Q: The target is a resolvase/invertase-type recombinase catalytic domain-containing protein from Streptomycetaceae, and the binder is a nanobody.

Target sequence: MVYVCEPDAVVAGRRAEVCRTHAAHRTWWVVDTVIEEQPGLPLQERPGWQRVRTALAQGEVGIVITWDPATVAAGLEDFQALQASFRSRGAVLVAATGTPEAPPPRHDTTA

Starting design: QVQLVESGGGLVQAGGSLRLSCAASRRDVDIIFMAWFRQAPGKEREFVAKINWKNGRTTYGDSVKGRFTISRDNAEYLVYLQMDSLKPEDTAVYYCAAEVREYEEGDFYIEAYWGQGTQVTVSS

Structure prediction before any mutation:
């Protein structure tokens, strides 16, 4: 799932496309894109983010991709805390930009 | 490290039915989702259906909703796509896909695996 929170609809659309491209480079698939309708609200009050939370709770999504950490957090530490919350559910939150990406470990042999 | 093998593709007349199958090569993987995608010549890959491996919850693309059904056999690590009321625009290569949790040293990451695809051709 791609989640974008931008007041300008043209910018939101472009950032959603970059997030989808980021997913494709990882061979991940994107089934749903959420463009936040009320970007000025606190995260917990955003209707688009509530849709993301519902999808996670219902087991409809395992990966959420945002443009950057600032989309869903006040700073990098808050973003990392949100990532840890996702991991506790067996899900993953990533940003397409604005963080160091660690490459995933390779499992290239079948036992 | 998961290989996905599709089968059941072929030629069928419009209005007909076809059932695709996909087998996962390993039985010790933590599958999150199994899914079907399709790609027609000159078009982008399109989402068809997915199923949550644990709870069986399904999601469909708008173009196939009501005509296609995804199902699973957890014990055999199989996923199926029943395709009914087939149309010429359903002609594509159909890909099986899996999202898998891979564990290491008290952590995990999510890896996606793709099959090689099976051709479905719907004649008018």
């Amino acid at each position: 799932m791609v989640y974008v929170c931008e007041p300008d609809a043209v910018v939101a659309g472009r950032r959603a496309e970059v997030c989808r491209t980021h997913a494709a480079h990882r061979t991940w698939w994107v089934v749903d894109t959420v463009i936040e309708e009320q970007p000025g609200l606190p995260l917990q009050e955003r209707p688009g983010w509530q849709r993301v939370r519902t999808a996670l709770a219902q087991g409809e999504v395992g990966i959420v991709i945002t443009w950057d950490p600032a989309t869903v957090a006040a700073g990098l530490e808050d973003f990392q805390a949100l990532q840890a919350s996702f991991r506790s559910r067996g899900a993953v939150l990533v940003a397409a930009t604005g963080t160091p990406e660690a490459p995933p470990p390779r499992h290239d042999t079948t036992a | 490290q998961v290989q996905l093998v599709e089968s059941g593709g072929g030629l069928v007349q419009a209005g007909g039915s076809l059932r695709l199958s996909c087998a996962a090569s390993r039985r010790d993987v933590d599958i999150i989702f199994m899914a079907w995608f399709r790609q027609a010549p000159g078009k982008e890959r399109e989402f068809v259906a997915k199923i949550n491996w644990k709870n069986g919850r399904t999601t469909y693309g708008d173009s196939v909703k009501g005509r296609f059904t995804i199902s699973r056999d957890n014990a055999e690590y199989l996923v199926y796509l029943q395709m009914d009321s087939l149309k010429p625009e359903d002609t594509a290569v159909y890909y099986c896909a899996a999202e898998v949790r891979e564990y290491e040293e008290g952590d995990f990451y999510i890896e996606a695996y793709w099959g090689q695809g099976t051709q479905v051709t719907v004649s008018s």

How does this design sit on the target?

A: All structures and outcomes here are computed, not measured. Numbering is sequential along each chain, and residues are the binder's unless assigned to the target.

Target Trp29 lies against Ala35 of CDR1, framework Phe37 and Trp114, and Ala97, Glu99 and Ala112 of CDR3. CDR2 follows target Gln58 to Glu60, while CDR3 extends across target Ile63 and Val92 to Arg87. This design is the first baseline, and any variant that improves on the baseline replaces it.

Q: What is your verdict on tyrosine in place of Ala35, arginine in place of Ala97 and proline in place of Phe108: help, hindrance or neither?

A: A large predicted hindrance, leaving no reliable pose. Both alanines touch target Trp29, where bulky replacements may not fit. Proline also restricts a backbone that hydrogen-bonds to target Arg87. Any of these could be responsible.

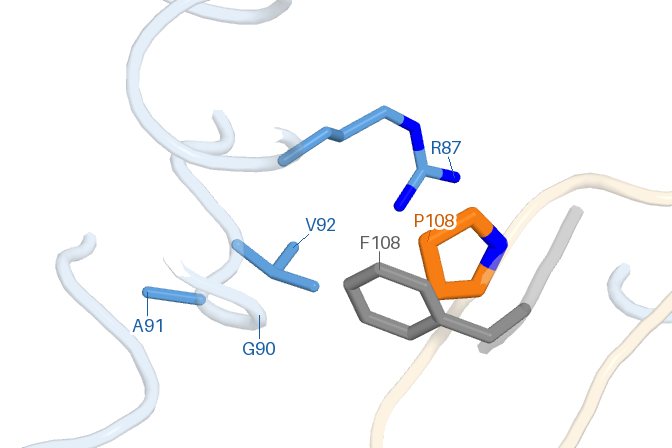
Proline (orange) in place of Phe108 (gray), overlaid on the baseline pose by target Arg87 and Val92 (blue). Dashes in these pictures mark polar contacts in a single prediction; the text follows the consensus of the predictions, so the two can differ.

Q: Stronger or weaker, with tyrosine in place of Asn55, lysine in place of Ala98 and isoleucine in place of Arg101?

A: Much weaker in prediction, with no dependable placement. Asn55 and Arg101 hydrogen-bond to the target backbone at Gln58 and Gly90, and Ala98 grazes target Trp29. Disrupted bonds or a crowded lysine might explain it.

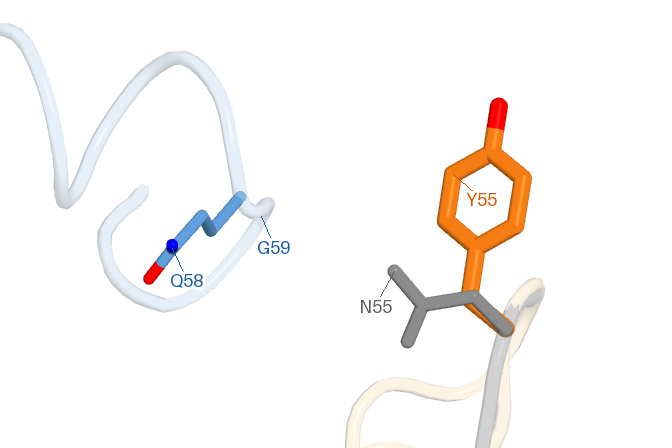
Tyrosine in place of Asn55, overlaid on the baseline pose by target Gln58 and Gly59.

Q: How would glutamine in place of Asn55, proline in place of Glu99 and phenylalanine in place of Tyr109 change the interaction?

A: It is predicted to weaken greatly, and the pose becomes uncertain. Proline may distort CDR3 where Glu99 meets target Trp29 and Ile63, though its effect cannot be separated from the others.

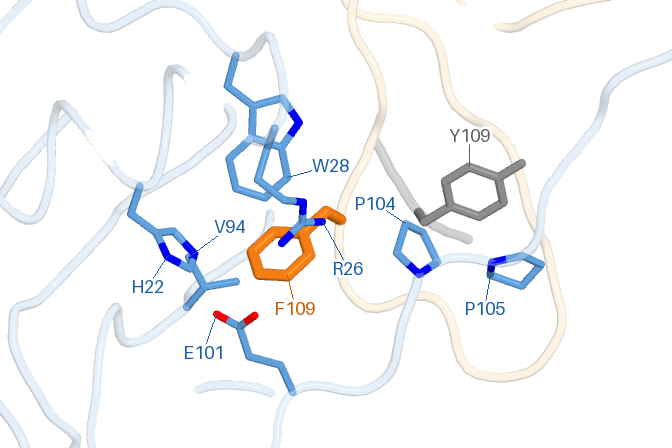
Phenylalanine in place of Tyr109, overlaid on the baseline pose by target Pro104 and Pro105.

Q: Is tryptophan in place of Phe108 a help, a hindrance or neither?

A: A predicted help, and this variant becomes the baseline. Like phenylalanine, Trp108 rests against target Arg87, Gly90, Ala91 and Val92, with its backbone bonded to that arginine. The larger ring plausibly covers the patch better. Elsewhere, Glu104 gains a salt bridge to target Arg106.

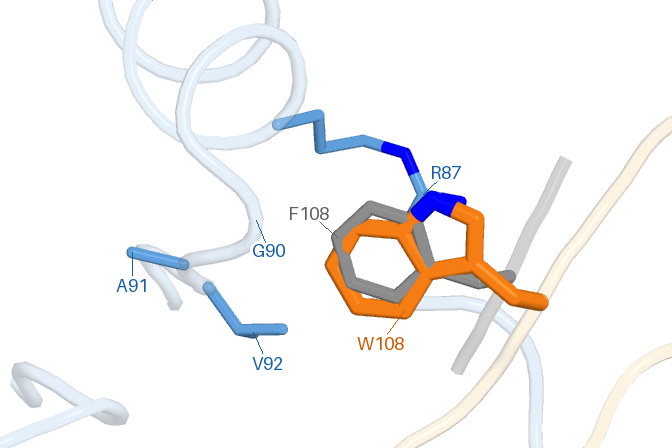
Tryptophan in place of Phe108, with target Arg87, Gly90, Ala91 and Val92.

Q: Which word fits glutamine in place of Arg57: stronger or weaker?

A: Weaker, as modelled. In CDR2, arginine lies along target Gln58 and Glu60. Glutamine hydrogen-bonds to the latter but leaves the former, and Glu104 loses its salt bridge. The new bond apparently does not repay those losses.

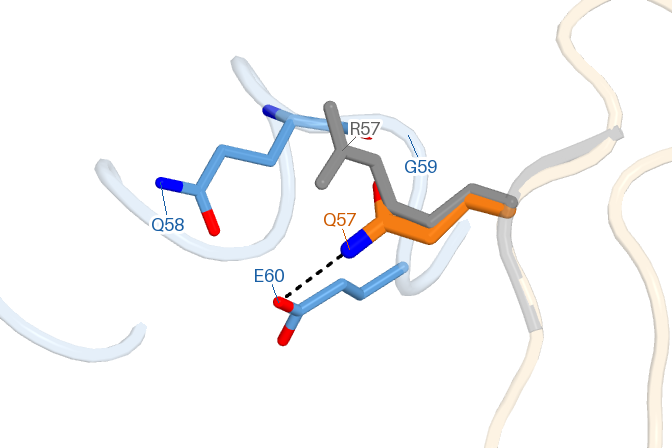
Glutamine in place of Arg57, with target Gln58 to Glu60.

Q: What would serine in place of Ala97, phenylalanine in place of Glu99 and leucine in place of Tyr113 do to binding?

A: They are expected to weaken it sharply. No trustworthy pose emerges, but Ala97 and Glu99 both border target Trp29, so added polarity or bulk may spoil that fit. Tyr113 has no consistent contact to lose.

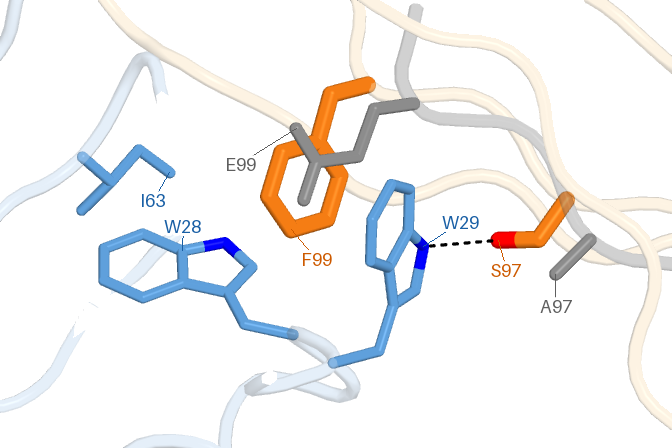
Phenylalanine in place of Glu99 and serine in place of Ala97, with target Trp29 and Ile63.

Q: Help or hindrance: valine in place of Ala35, glutamate in place of Lys50 and glutamine in place of Trp108?

A: A severe hindrance in prediction, with the pose unresolved. Lys50 bonds to the backbone of target Glu60, which an acidic replacement could repel. Valine may crowd target Trp29, and glutamine gives up aromatic packing.

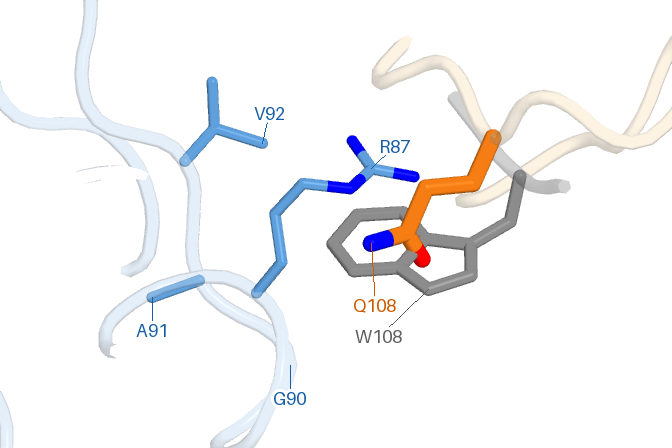
Glutamine in place of Trp108, overlaid on the baseline pose by target Arg87 and Val92.

Q: Is binding stronger or weaker with aspartate in place of Glu104, glutamine in place of Glu111 and asparagine in place of Tyr113?

A: Predicted to be weaker. The shorter Asp104 loses the salt bridge to target Arg106, and Gln111 only brushes target His107, where glutamate packs. Position 113 still has no lasting contact. No substitution can be singled out.

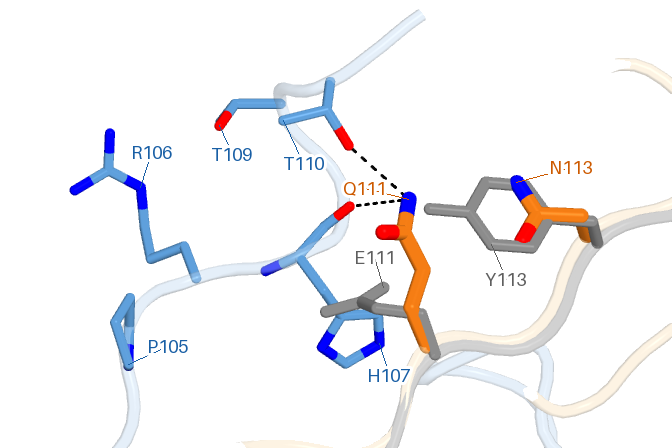
Glutamine in place of Glu111 and asparagine in place of Tyr113, with target Arg106, His107 and Thr110.

Q: How would phenylalanine in place of Tyr109, alone, change the interaction?

A: It likely wouldn't, by prediction, so the baseline stays. The ring keeps touching target Arg106 while leaving target Pro104. That contact and the tyrosine hydroxyl both seem dispensable.

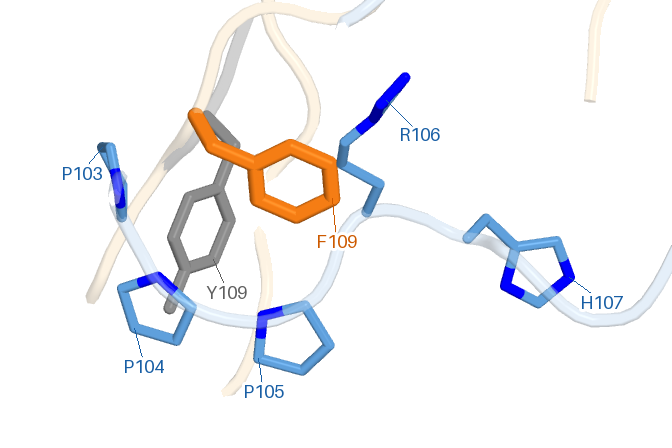
Phenylalanine in place of Tyr109, with target Pro103 to His107.

Q: Your verdict on alanine in place of Arg57?

A: A computed hindrance. Alanine scarcely reaches target Gln58 and loses target Glu60. Together with the glutamine variant, this suggests that position 57 benefits from covering both.

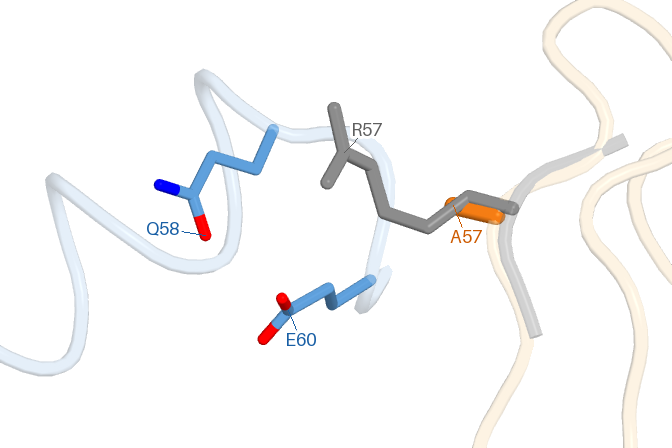
Alanine in place of Arg57, with target Gln58 and Glu60.

Q: Stronger or weaker, given tyrosine in place of Glu104, phenylalanine in place of Ile110 and tryptophan in place of Glu111?

A: Far weaker, as modelled, without a settled pose. Ile110 fits against target Ile63 and Val92, where a ring may be too large. The other substitutions remove acidic side chains beside target Arg106 and His107, which could also matter.

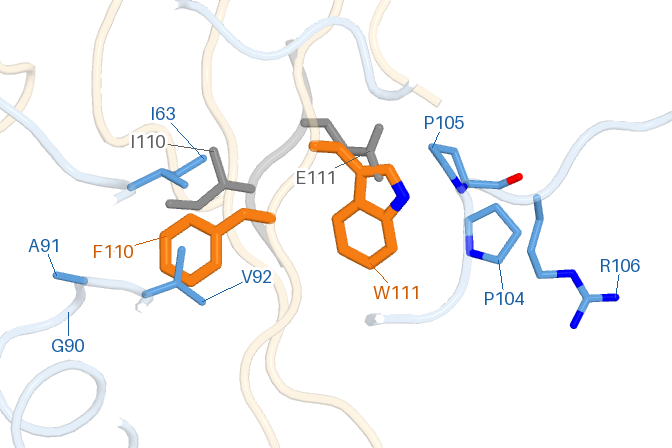
Phenylalanine in place of Ile110 and tryptophan in place of Glu111, with target Ile63, Val92 and Arg106.

Q: How would lysine in place of Arg101 affect binding?

A: Little change is expected, and the baseline stays. Lysine keeps the charge but loses the hydrogen bond to the backbone of target Gly90. Glu104 and Tyr109 also lose their interactions with target Arg106, so none of these appears essential.

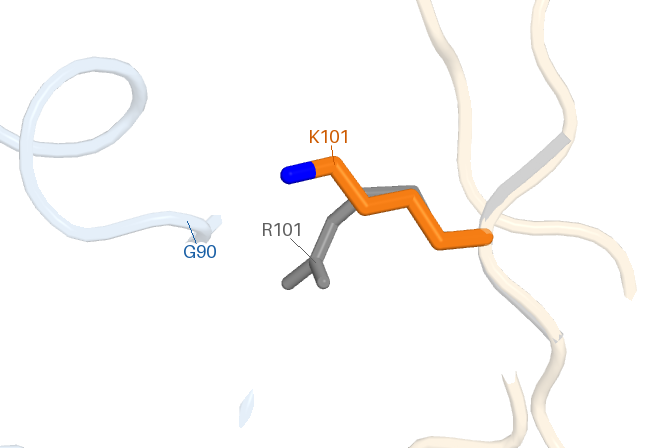
Lysine in place of Arg101, with target Gly90.

Q: Do glycine in place of Phe33, histidine in place of Lys50 and valine in place of Tyr103 help or hinder?

A: They hinder predicted binding greatly, and no clear pose remains. Glycine removes the CDR1 ring covering target Gly59 to Val61, and histidine may not reach the backbone of target Glu60. Tyr103 makes no regular contact.

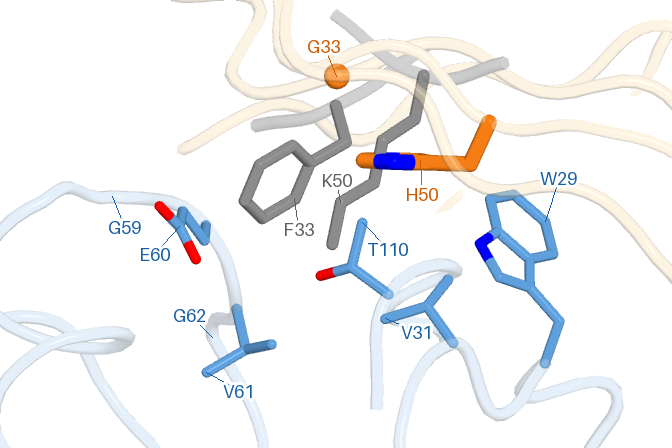
Histidine in place of Lys50 and glycine in place of Phe33, with target Trp29, Glu60 and Val61.

Q: Pick the word for histidine in place of Arg57, phenylalanine in place of Tyr109 and glycine in place of Ala112: stronger or weaker?

A: Stronger in prediction, and all three enter the baseline. His57 still covers target Gln58 and Glu60. Gly112 keeps the backbone bond to target Thr27 but gives up packing against target Trp28 and Trp29, while Phe109 has no stable contact. Also gone are Glu104's salt bridge, Trp108's contact with target Ala91 and Trp114's bond to target Thr27. The contacts do not explain the gain.

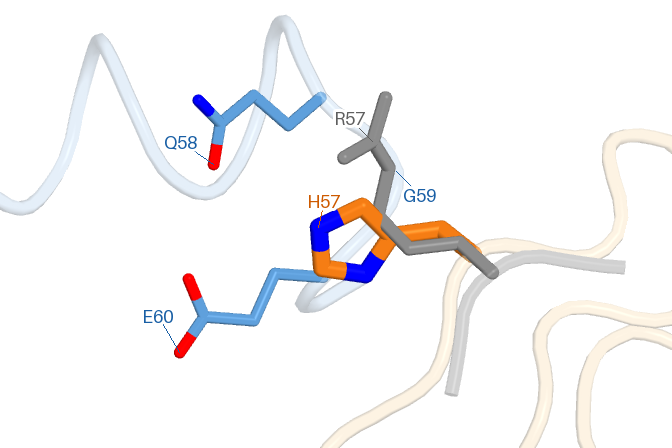
Histidine in place of Arg57, with target Gln58 to Glu60.

Q: How would asparagine in place of His57, glutamine in place of Ile110 and asparagine in place of Gly112 change the interaction?

A: It is predicted to weaken greatly, with no reliable placement. Glutamine would bring a polar group to hydrophobic target Ile63 and Val92. The asparagines might cover less of target Gln58 and Glu60 or crowd target Thr27.

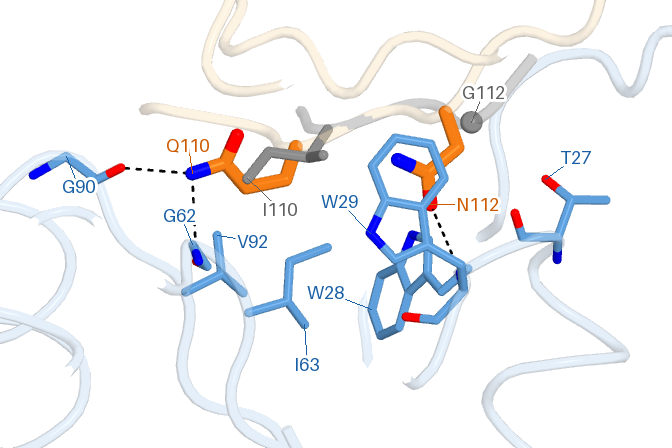
Glutamine in place of Ile110 and asparagine in place of Gly112, with target Thr27, Ile63 and Val92.

Q: What is the verdict on aspartate in place of Lys50, asparagine in place of His57 and asparagine in place of Trp108?

A: A major computed hindrance, leaving the pose in doubt. Lys50 touches target Trp29 and donates a hydrogen bond to the backbone of target Glu60, which a carboxylate cannot do. Losing the rings at 57 and 108 may add to the cost.

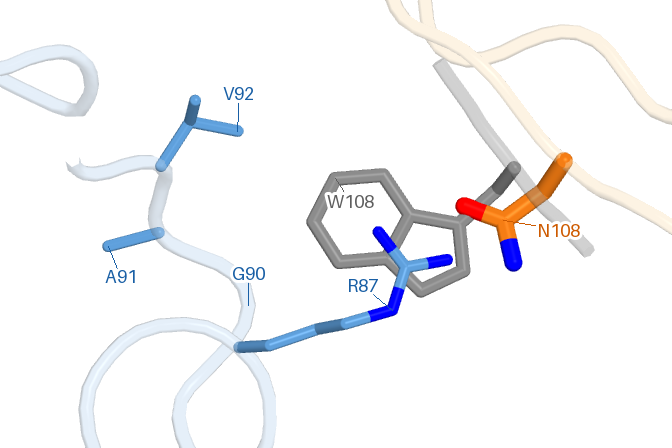
Asparagine in place of Trp108, overlaid on the baseline pose by target Arg87 and Val92.

Q: Stronger or weaker, with methionine in place of Trp53, aspartate in place of Lys54 and glutamine in place of Glu111?

A: Stronger, as modelled, making this the baseline. Glu111 only skims target Thr27 and Trp28, whereas Gln111 hydrogen-bonds to that threonine, and His57 now also touches target Gly59. CDR2 positions 53 and 54 lack persistent contacts before and after. The new bond may help, but Gln111 also appears in an earlier, poorer variant, so the credit stays with the combination.

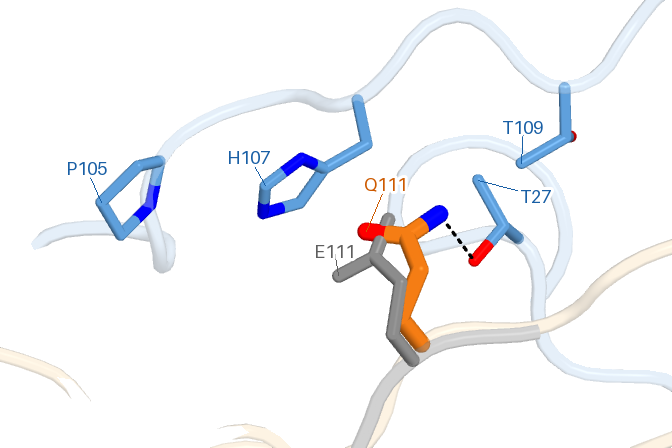
Glutamine in place of Glu111, with target Thr27 and His107.

Q: What would glycine in place of Ala97, valine in place of Ala98 and valine in place of Ile110 do to the interaction?

A: They are expected to weaken it severely, with no dependable pose. Trimming Ala97 and Ile110 may leave gaps against target Trp29, Ile63 and Val92, while branching at 98 could disturb the base of CDR3.

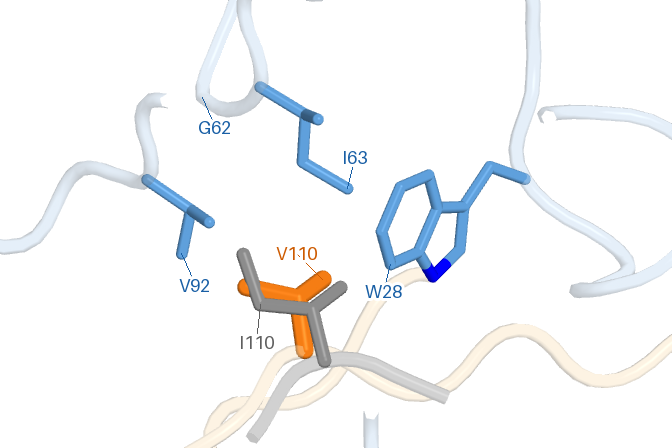
Valine in place of Ile110, with target Trp28, Ile63 and Val92.

Q: Which design is best overall?

A: The current baseline: QVQLVESGGGLVQAGGSLRLSCAASRRDVDIIFMAWFRQAPGKEREFVAKINMDNGHTTYGDSVKGRFTISRDNAEYLVYLQMDSLKPEDTAVYYCAAEVREYEEGDWFIQGYWGQGTQVTVSS

It carries Met53, Asp54, His57, Trp108, Phe109, Gln111 and Gly112. Its predicted binding is far better than the starting design's, and its interface is modelled with confidence.

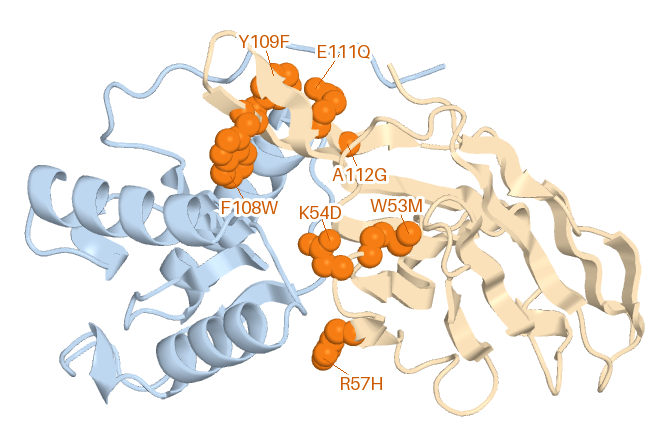
The final complex, with the target pale blue, the binder pale orange and the changed side chains as orange spheres.

Q: What does this target want from a binder?

A: The predictions favor a close fit around target Trp29, with small Ala35 and Ala97, aromatic Phe33, Phe37 and Trp114, and Glu99 alongside. They favor hydrophobic Ile110 against target Ile63 and Val92, and a large aromatic at 108, where tryptophan is the only substitution shown to help alone. Next to it, Asp107 pairs with target Arg87.

The favored designs also bond to the target backbone at Gln58 to Glu60 through Lys50, Asn52 and Asn55, with arginine or histidine at 57 covering that stretch. A small residue at 112 keeps a backbone bond to target Thr27. Contacts with target Pro104 and Arg106 seem optional.

The predictions disfavor alanine or glutamine at 57. They also disfavor combinations that put acid at 50, proline in CDR3, small polar residues at 108, or differently sized side chains at 35, 97 or 110, though each of those warnings rests on substitutions made together.